Client: The target is an XRE family transcriptional regulator from Clostridium perfringens: MIMKINNKEYIDKVNELRMLRKRLKLSLKQVGENLNISRSALSQFEAFRATLSNENIKKYERLLEKIQTYR

The starting nanobody, numbered sequentially, is: QVQLVESGGGLVQPGGSLRLSCAASGFTFSDYNTAWFRQAPGKEREGVSWLLSKVDVTTYVDSVKDRFTISRHNANNTVYLQMNMLKPEDTAIYYCAALSPDSTFFGESDFDYWGQGTQVTVSS

A model of the two together, with the target as the first chain:
Amino acid sequence: MIMKINNKEYIDKVNELRMLRKRLKLSLKQVGENLNISRSALSQFEAFRATLSNENIKKYERLLEKIQTYR
Amino acid sequence: QVQLVESGGGLVQPGGSLRLSCAASGFTFSDYNTAWFRQAPGKEREGVSWLLSKVDVTTYVDSVKDRFTISRHNANNTVYLQMNMLKPEDTAIYYCAALSPDSTFFGESDFDYWGQGTQVTVSS
């Protein structure tokens, strides 16, 4: 998959979320269930083929921070 | 009422170029995620290019990298797909599709709005 680099800050943020999710060994299904977001929508978000609302991105960030803290 | 109308398809020789247009009414492309899909005879519909307008990010499937360019013109509320160095395997019906950026439940085929398609044929 090849993507034009025209919003590096956004791309870096999404990739950081994806990498942290993987480091915590969380599946897209697990995250989706916690956020009430379909696995497909989350997959497309991480592939830069769809967006999530700013609110849902913040929920995603908070979920990962919470799990990271309680490990 | 939302409507997407594709145009610009046609017959072209290998190595040629075409520019597809997708004109929208009933919504503004700058508020939506847009994609081009294509479907060759006997094959599943596949995504080709995506434009995430609010974050200004474009994505392409590897097979069209460096040959196709998606862009948006806000003044006429139109999305384009510039297709260069066309190959016979690019022969397909090309569809423009749009999805609200706040959607939380969808598959790739679940875009909210679709055009009727425009035929692109690449042959000698």

Consultant: All structures and binding changes here are computed predictions, not measurements.

Client: Take D56Y with T58E. The binder's Asp56 grazes the target's Asn6 and Asn7, and its Thr58 grazes Lys4 and Asn6. Is this variant predicted to bind more strongly?

Consultant: No, far more weakly, with no reliable pose. Larger side chains may fit poorly at this edge of CDR2. The starting design remains the current lead.

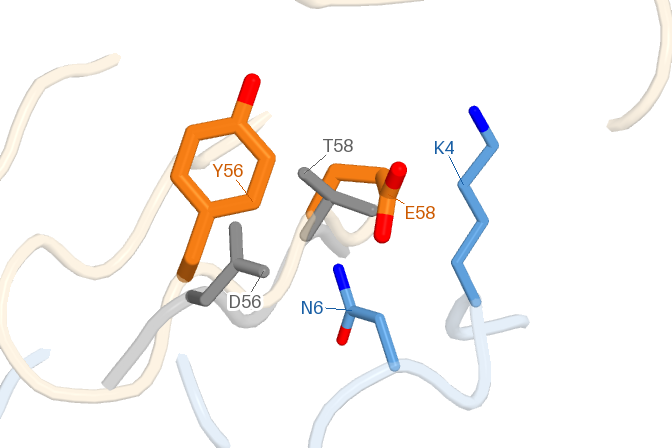
D56Y and T58E overlaid on the earlier pose near target Lys4 and Asn6, with old side chains gray, new ones orange and target residues blue. The close-ups each come from a single predicted structure, whose polar contacts are dashed; the discussion ignores those that don't recur across predictions.

Client: With L52F, D102G and T104I, is modelled binding tighter? The binder's Leu52 rests against target Phe48, Arg49, Ala50 and Thr51; its Asp102 and Thr104 make no steady contact.

Consultant: No, it is much weaker, and the placement is uncertain. A rigid ring may not fit where leucine does, though the CDR3 mutations could also matter.

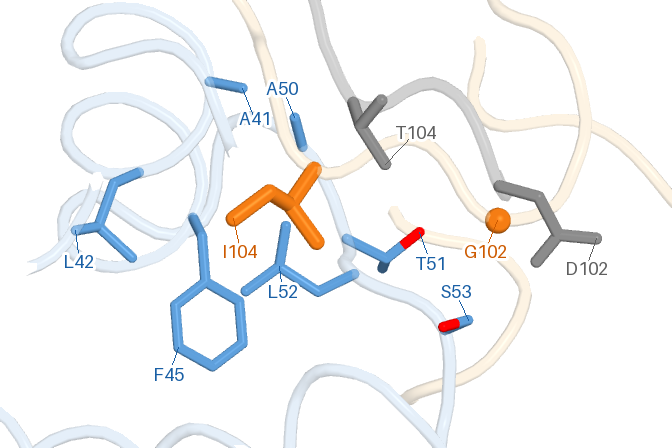
T104I and D102G overlaid on the earlier pose near target Ala41, Phe45 and Ser53.

Client: Is N33L with V55I predicted to be tighter or looser? The binder's Asn33 hydrogen-bonds to target Thr51, while its Val55 packs against Tyr10 and makes a backbone hydrogen bond to Asn7.

Consultant: Much looser, without a trustworthy pose. Leucine's side chain cannot hydrogen-bond, and isoleucine adds bulk, so either could be responsible.

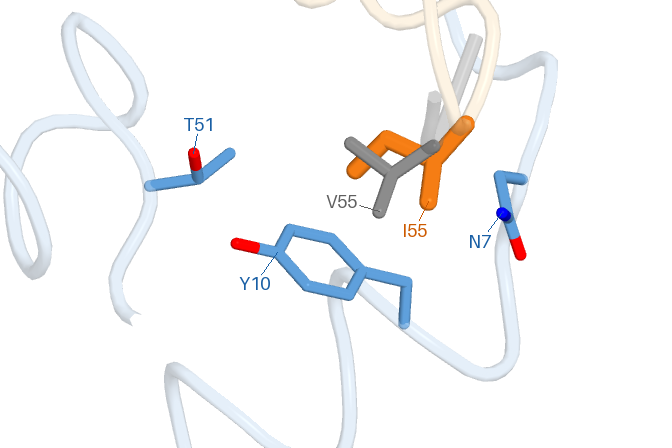
V55I overlaid on the earlier pose near target Asn7, Tyr10 and Thr51.

Client: Suppose V55I, at that Tyr10 contact, comes with T58A, beside target Lys4 and Asn6. Does the modelled binder become less sticky?

Consultant: Yes, far less, and it finds no dependable pose. Asn33 is intact here, which raises suspicion of isoleucine's extra carbon, but T58A may contribute.

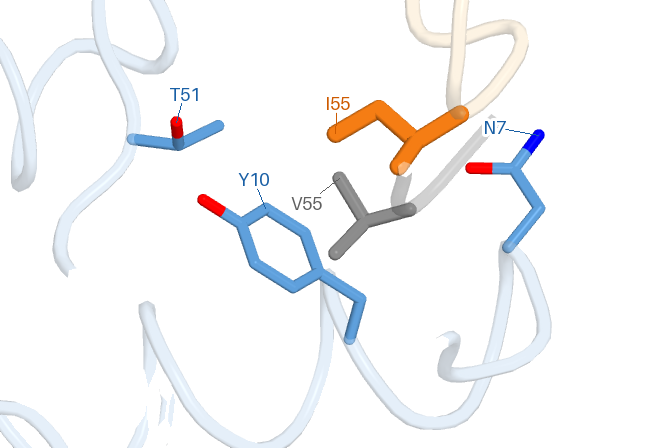
V55I with target Asn7, Tyr10 and Thr51.

Client: Where do predictions put L52M, T59N and P101I? The binder's Leu52 covers the target's Phe48 to Thr51 loop, its Thr59 hydrogen-bonds to Phe48's backbone, and its Pro101 brushes Thr51.

Consultant: Far behind the current lead, with no clear pose. Methionine is more flexible than leucine and asparagine reaches differently from threonine, so both contacts with that loop may suffer.

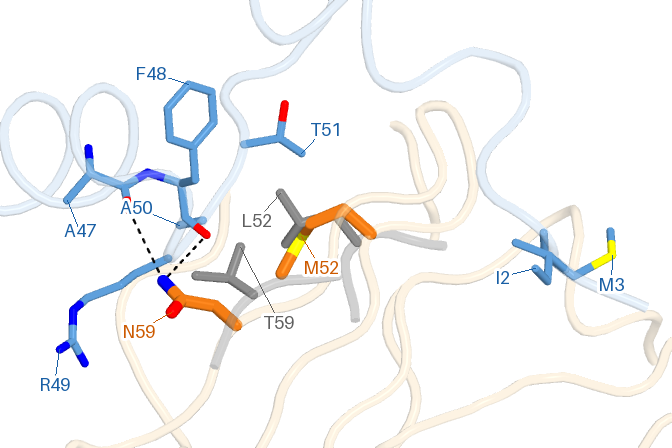
L52M and T59N with target Phe48, Arg49, Ala50 and Thr51.

Client: Should N33L with L52H be avoided? Both original binder residues touch target Thr51, one by hydrogen bonding and one by packing.

Consultant: Yes, predicted binding drops sharply and the pose is unresolved. A polar contact turns greasy and a greasy one turns polar, plausibly mismatching both.

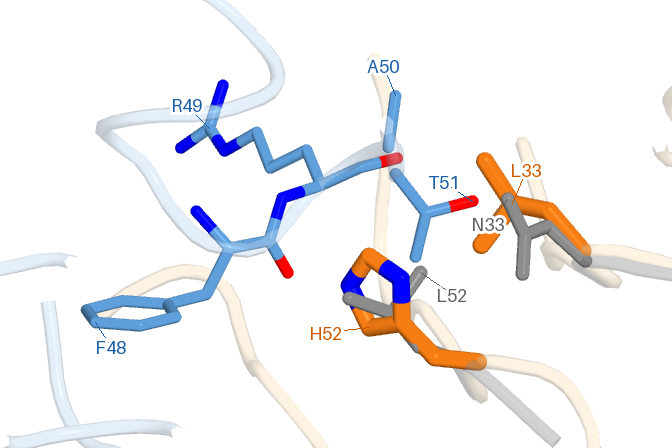
L52H and N33L overlaid on the earlier pose near target Phe48 to Thr51.

Client: Is L52H with D102N a stronger binder in the predictions? It replaces the same packing leucine and an aspartate with no steady contact.

Consultant: No, a far weaker one, with no settled pose. Both histidine variants fare badly, suggesting that a polar ring suits this patch poorly.

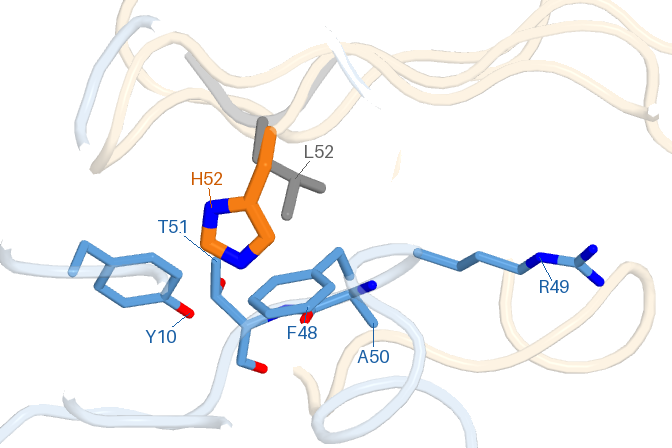
L52H overlaid on the earlier pose near target Tyr10 and Phe48 to Thr51.

Client: Do N33I, T58L and P101Y tighten computed binding? The binder's Asn33 bonds to target Thr51, its Pro101 brushes that residue, and its Thr58 skims Lys4 and Asn6.

Consultant: No, binding is weaker and the pose uncertain. Like leucine, isoleucine cannot supply the side-chain hydrogen bond at 33, which is one possible cause.

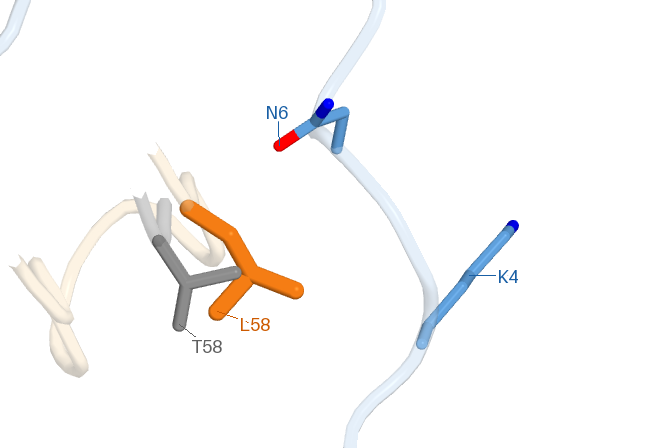
T58L with target Lys4 and Asn6.

Client: Are T58S, P101W and S103G together predicted tighter or looser? The binder's Thr58 and Pro101 have those same light contacts, and its Ser103 has no steady one.

Consultant: Looser, with no reliable placement. Tryptophan's bulk or glycine's flexibility might unsettle CDR3, but the contacts offer no explanation.

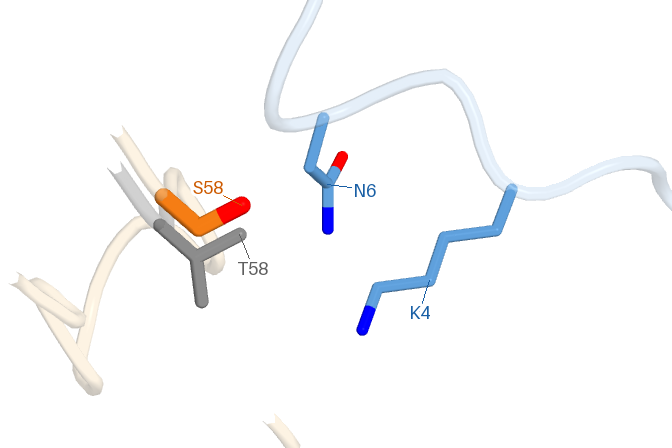
T58S with target Lys4 and Asn6.

Client: Does V55I with F105Y make the modelled binder less sticky? The binder's Val55 lies against target Tyr10, and its Phe105 grazes Ile37.

Consultant: Yes, much less, with no credible pose. V55I recurs with a different partner, strengthening the inference that space there is tight.

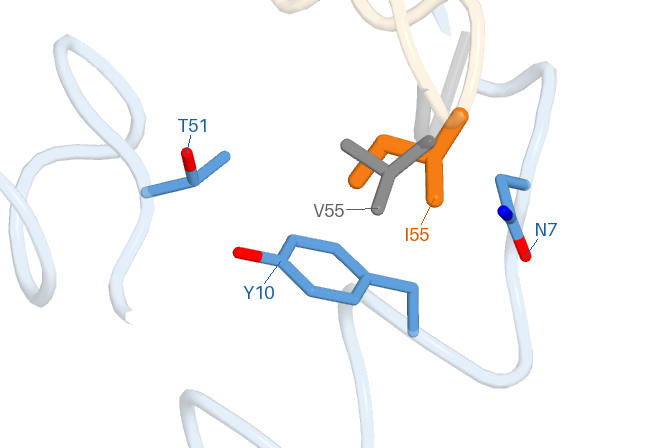
V55I overlaid on the earlier pose near target Asn7, Tyr10 and Thr51.

Client: Where do D56T, D102S and F106L stand in predicted binding? The binder's Asp56 skims target Asn6 and Asn7, its Phe106 skims Ser38, and its Asp102 has no steady partner.

Consultant: Far behind the current lead, with the pose unresolved. Such faint contacts don't explain the loss; altered loop shape or charge might.

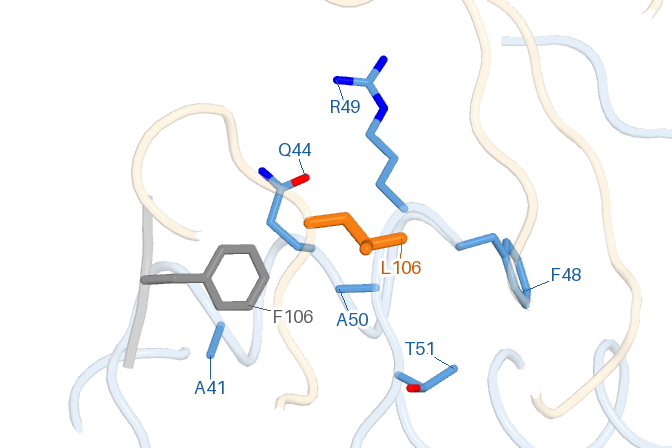
F106L overlaid on the earlier pose near target Ala41, Gln44 and Phe48.

Client: Should W50F with L52K be avoided? The binder's Trp50 lies against target Arg49, which its Leu52 also touches within the Phe48 to Thr51 loop.

Consultant: Yes, computed binding falls steeply and no firm pose emerges. A smaller ring offers arginine less surface, and lysine probably brings an unwelcome positive charge beside it.

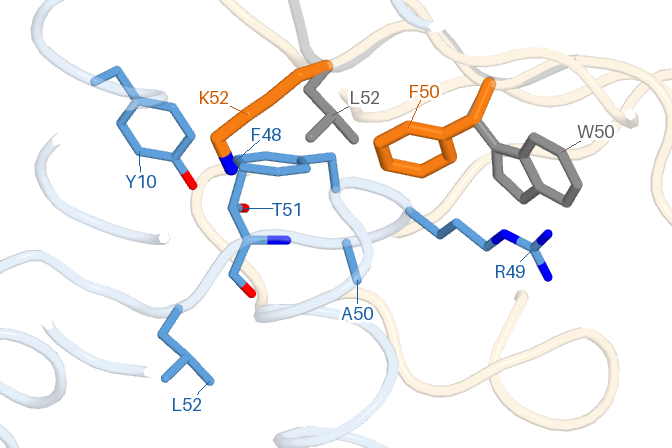
L52K and W50F overlaid on the earlier pose near target Phe48 and Arg49.

Client: Is F29L with F105Y predicted to be stronger? The binder's Phe29 has no steady target contact, and its Phe105 grazes target Ile37.

Consultant: Yes, stronger, and it becomes the current lead. Leu29 still makes no steady contact, while Tyr105 brushes target Ser38. Those contacts don't explain the gain, and neither mutation can be credited alone. F105Y's presence here does suggest that V55I drove their earlier joint loss.

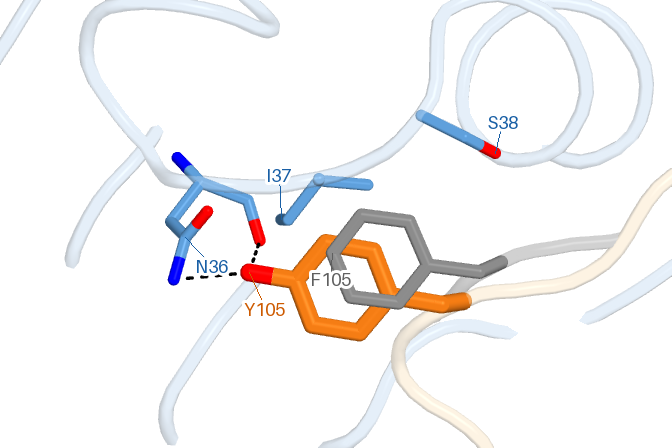
F105Y with target Asn36, Ile37 and Ser38.

Client: Do N33T, D56Y and G107E tighten modelled binding over this lead? Its Asn33 bonds to target Thr51, its Asp56 pairs backbone to backbone with Asn7, and its Gly107 grazes Ser40.

Consultant: No, binding is far weaker. Tyr56 packs against target Met3 and Ile5 and Glu107 hydrogen-bonds to Ser40, but Thr33 merely brushes Arg49. The backbone bonds from binder Val55 to Asn7 and Pro101 to Thr51 also vanish. The new contacts apparently cannot repay those losses.

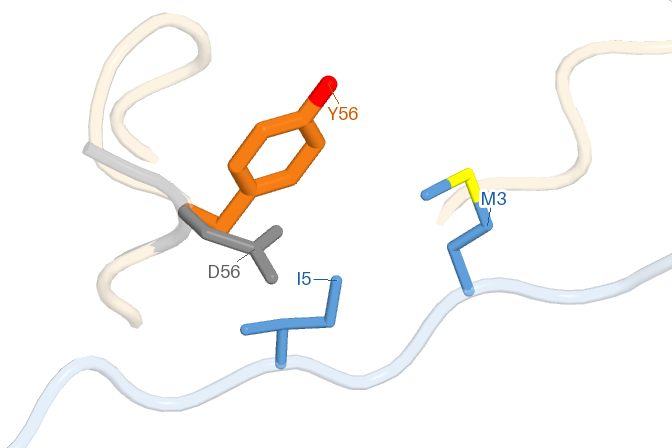
D56Y with target Met3 and Ile5.

Client: On this lead, is V55I with T58A predicted tighter or looser? Its Val55 contacts target Asn7 and Tyr10, and its Thr58 now makes a backbone hydrogen bond to Asn6.

Consultant: Much looser, with no dependable pose. Both mutations keep the backbone groups, so changed side-chain fit is the likelier cause.

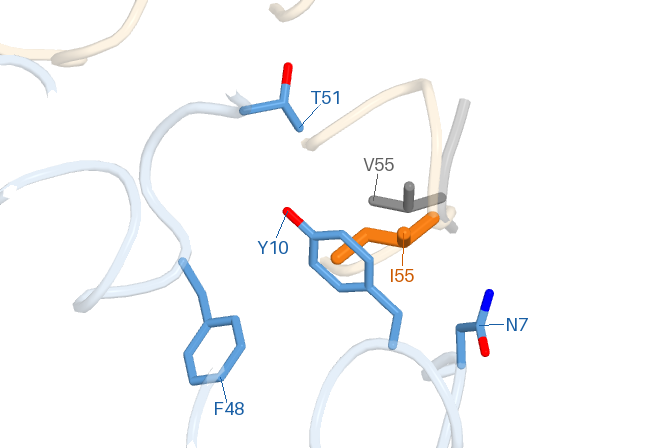
V55I overlaid on the earlier pose near target Asn7, Tyr10 and Phe48.

Client: Do P101L, Y105R and F111Y make the modelled binder less sticky? Its Pro101 has a backbone hydrogen bond to target Thr51, Tyr105 brushes Ser38, and Phe111 has no steady contact.

Consultant: No, stickier, and this becomes the current lead. Leu101 keeps the Thr51 bond, Arg105 grazes target Ser38 and Ala41, and Tyr111 grazes Arg49. The binder's Asp102 now packs against target Ser53 and bonds to its backbone, and Ser103 pairs backbones with Thr51, although Asp56 loses its Asn7 bond. Removing proline may let CDR3 settle closer, but no variant isolates that mutation.

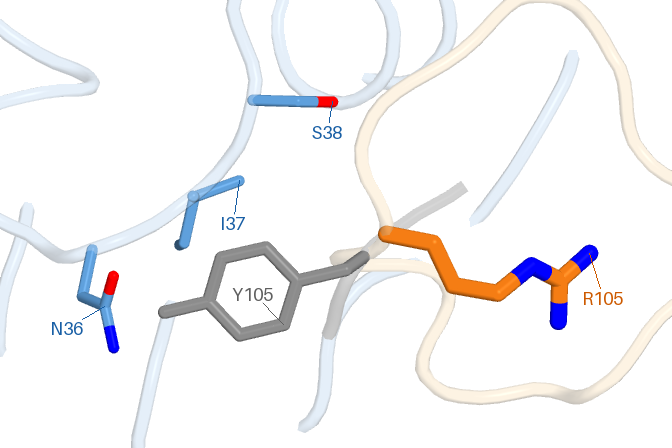
Y105R with target Asn36, Ile37 and Ser38.

Client: Where do predictions place W50D, E108K and S109L? The binder's Trp50 rests on target Arg49; its Glu108 and Ser109 lack steady contacts.

Consultant: Far behind the current lead, with no clear pose. Aspartate could in principle pair with arginine, but losing the broad ring probably costs more. The CDR3 mutations may contribute too.

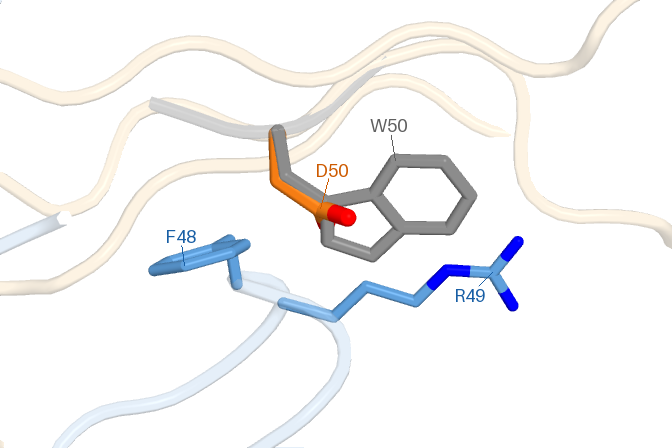
W50D overlaid on the earlier pose near target Phe48 and Arg49.

Client: Which design is best overall?

Consultant: The one carrying F29L, P101L, F105R and F111Y relative to the start. It is predicted to bind far better, with moderate confidence in its interface: QVQLVESGGGLVQPGGSLRLSCAASGFTLSDYNTAWFRQAPGKEREGVSWLLSKVDVTTYVDSVKDRFTISRHNANNTVYLQMNMLKPEDTAIYYCAALSLDSTRFGESDYDYWGQGTQVTVSS

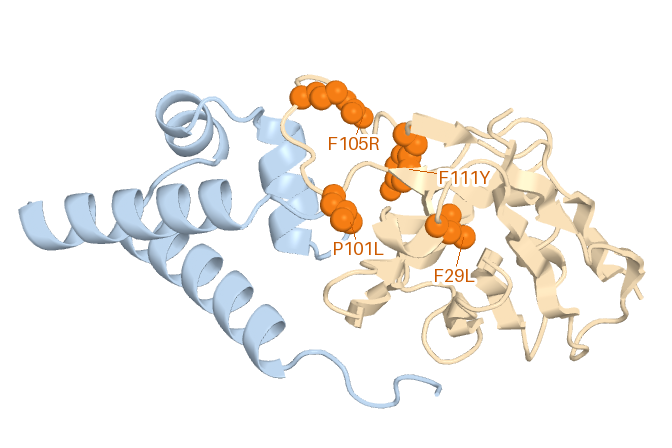
The final complex, target pale blue and binder pale orange, with mutated side chains as orange spheres.

Client: What does this target want from a binder?

Consultant: The predictions favor a close fit around the target's Phe48 to Thr51 loop: a broad aromatic at binder position 50 against Arg49, leucine at 52, and hydrogen bonds from Asn33 to Thr51 and Thr59 to Phe48's backbone. Compact valines at binder positions 55 and 57 cover target Tyr10, with Val57 also reaching Ile11 and Phe48.

In CDR3, they favor backbone hydrogen bonds from binder Leu101 and Ser103 to target Thr51, Thr104 to Ser38, and Gly107 to Ser40. Thr104 also packs against Ile37, and the polar Asp102 bonds to target Ser53 and Asn56.

They disfavor isoleucine at binder position 55, tyrosine at 56, and the replacements tried at 33, 50 and 52. Every mutation came in combination, so these individual preferences remain inferences.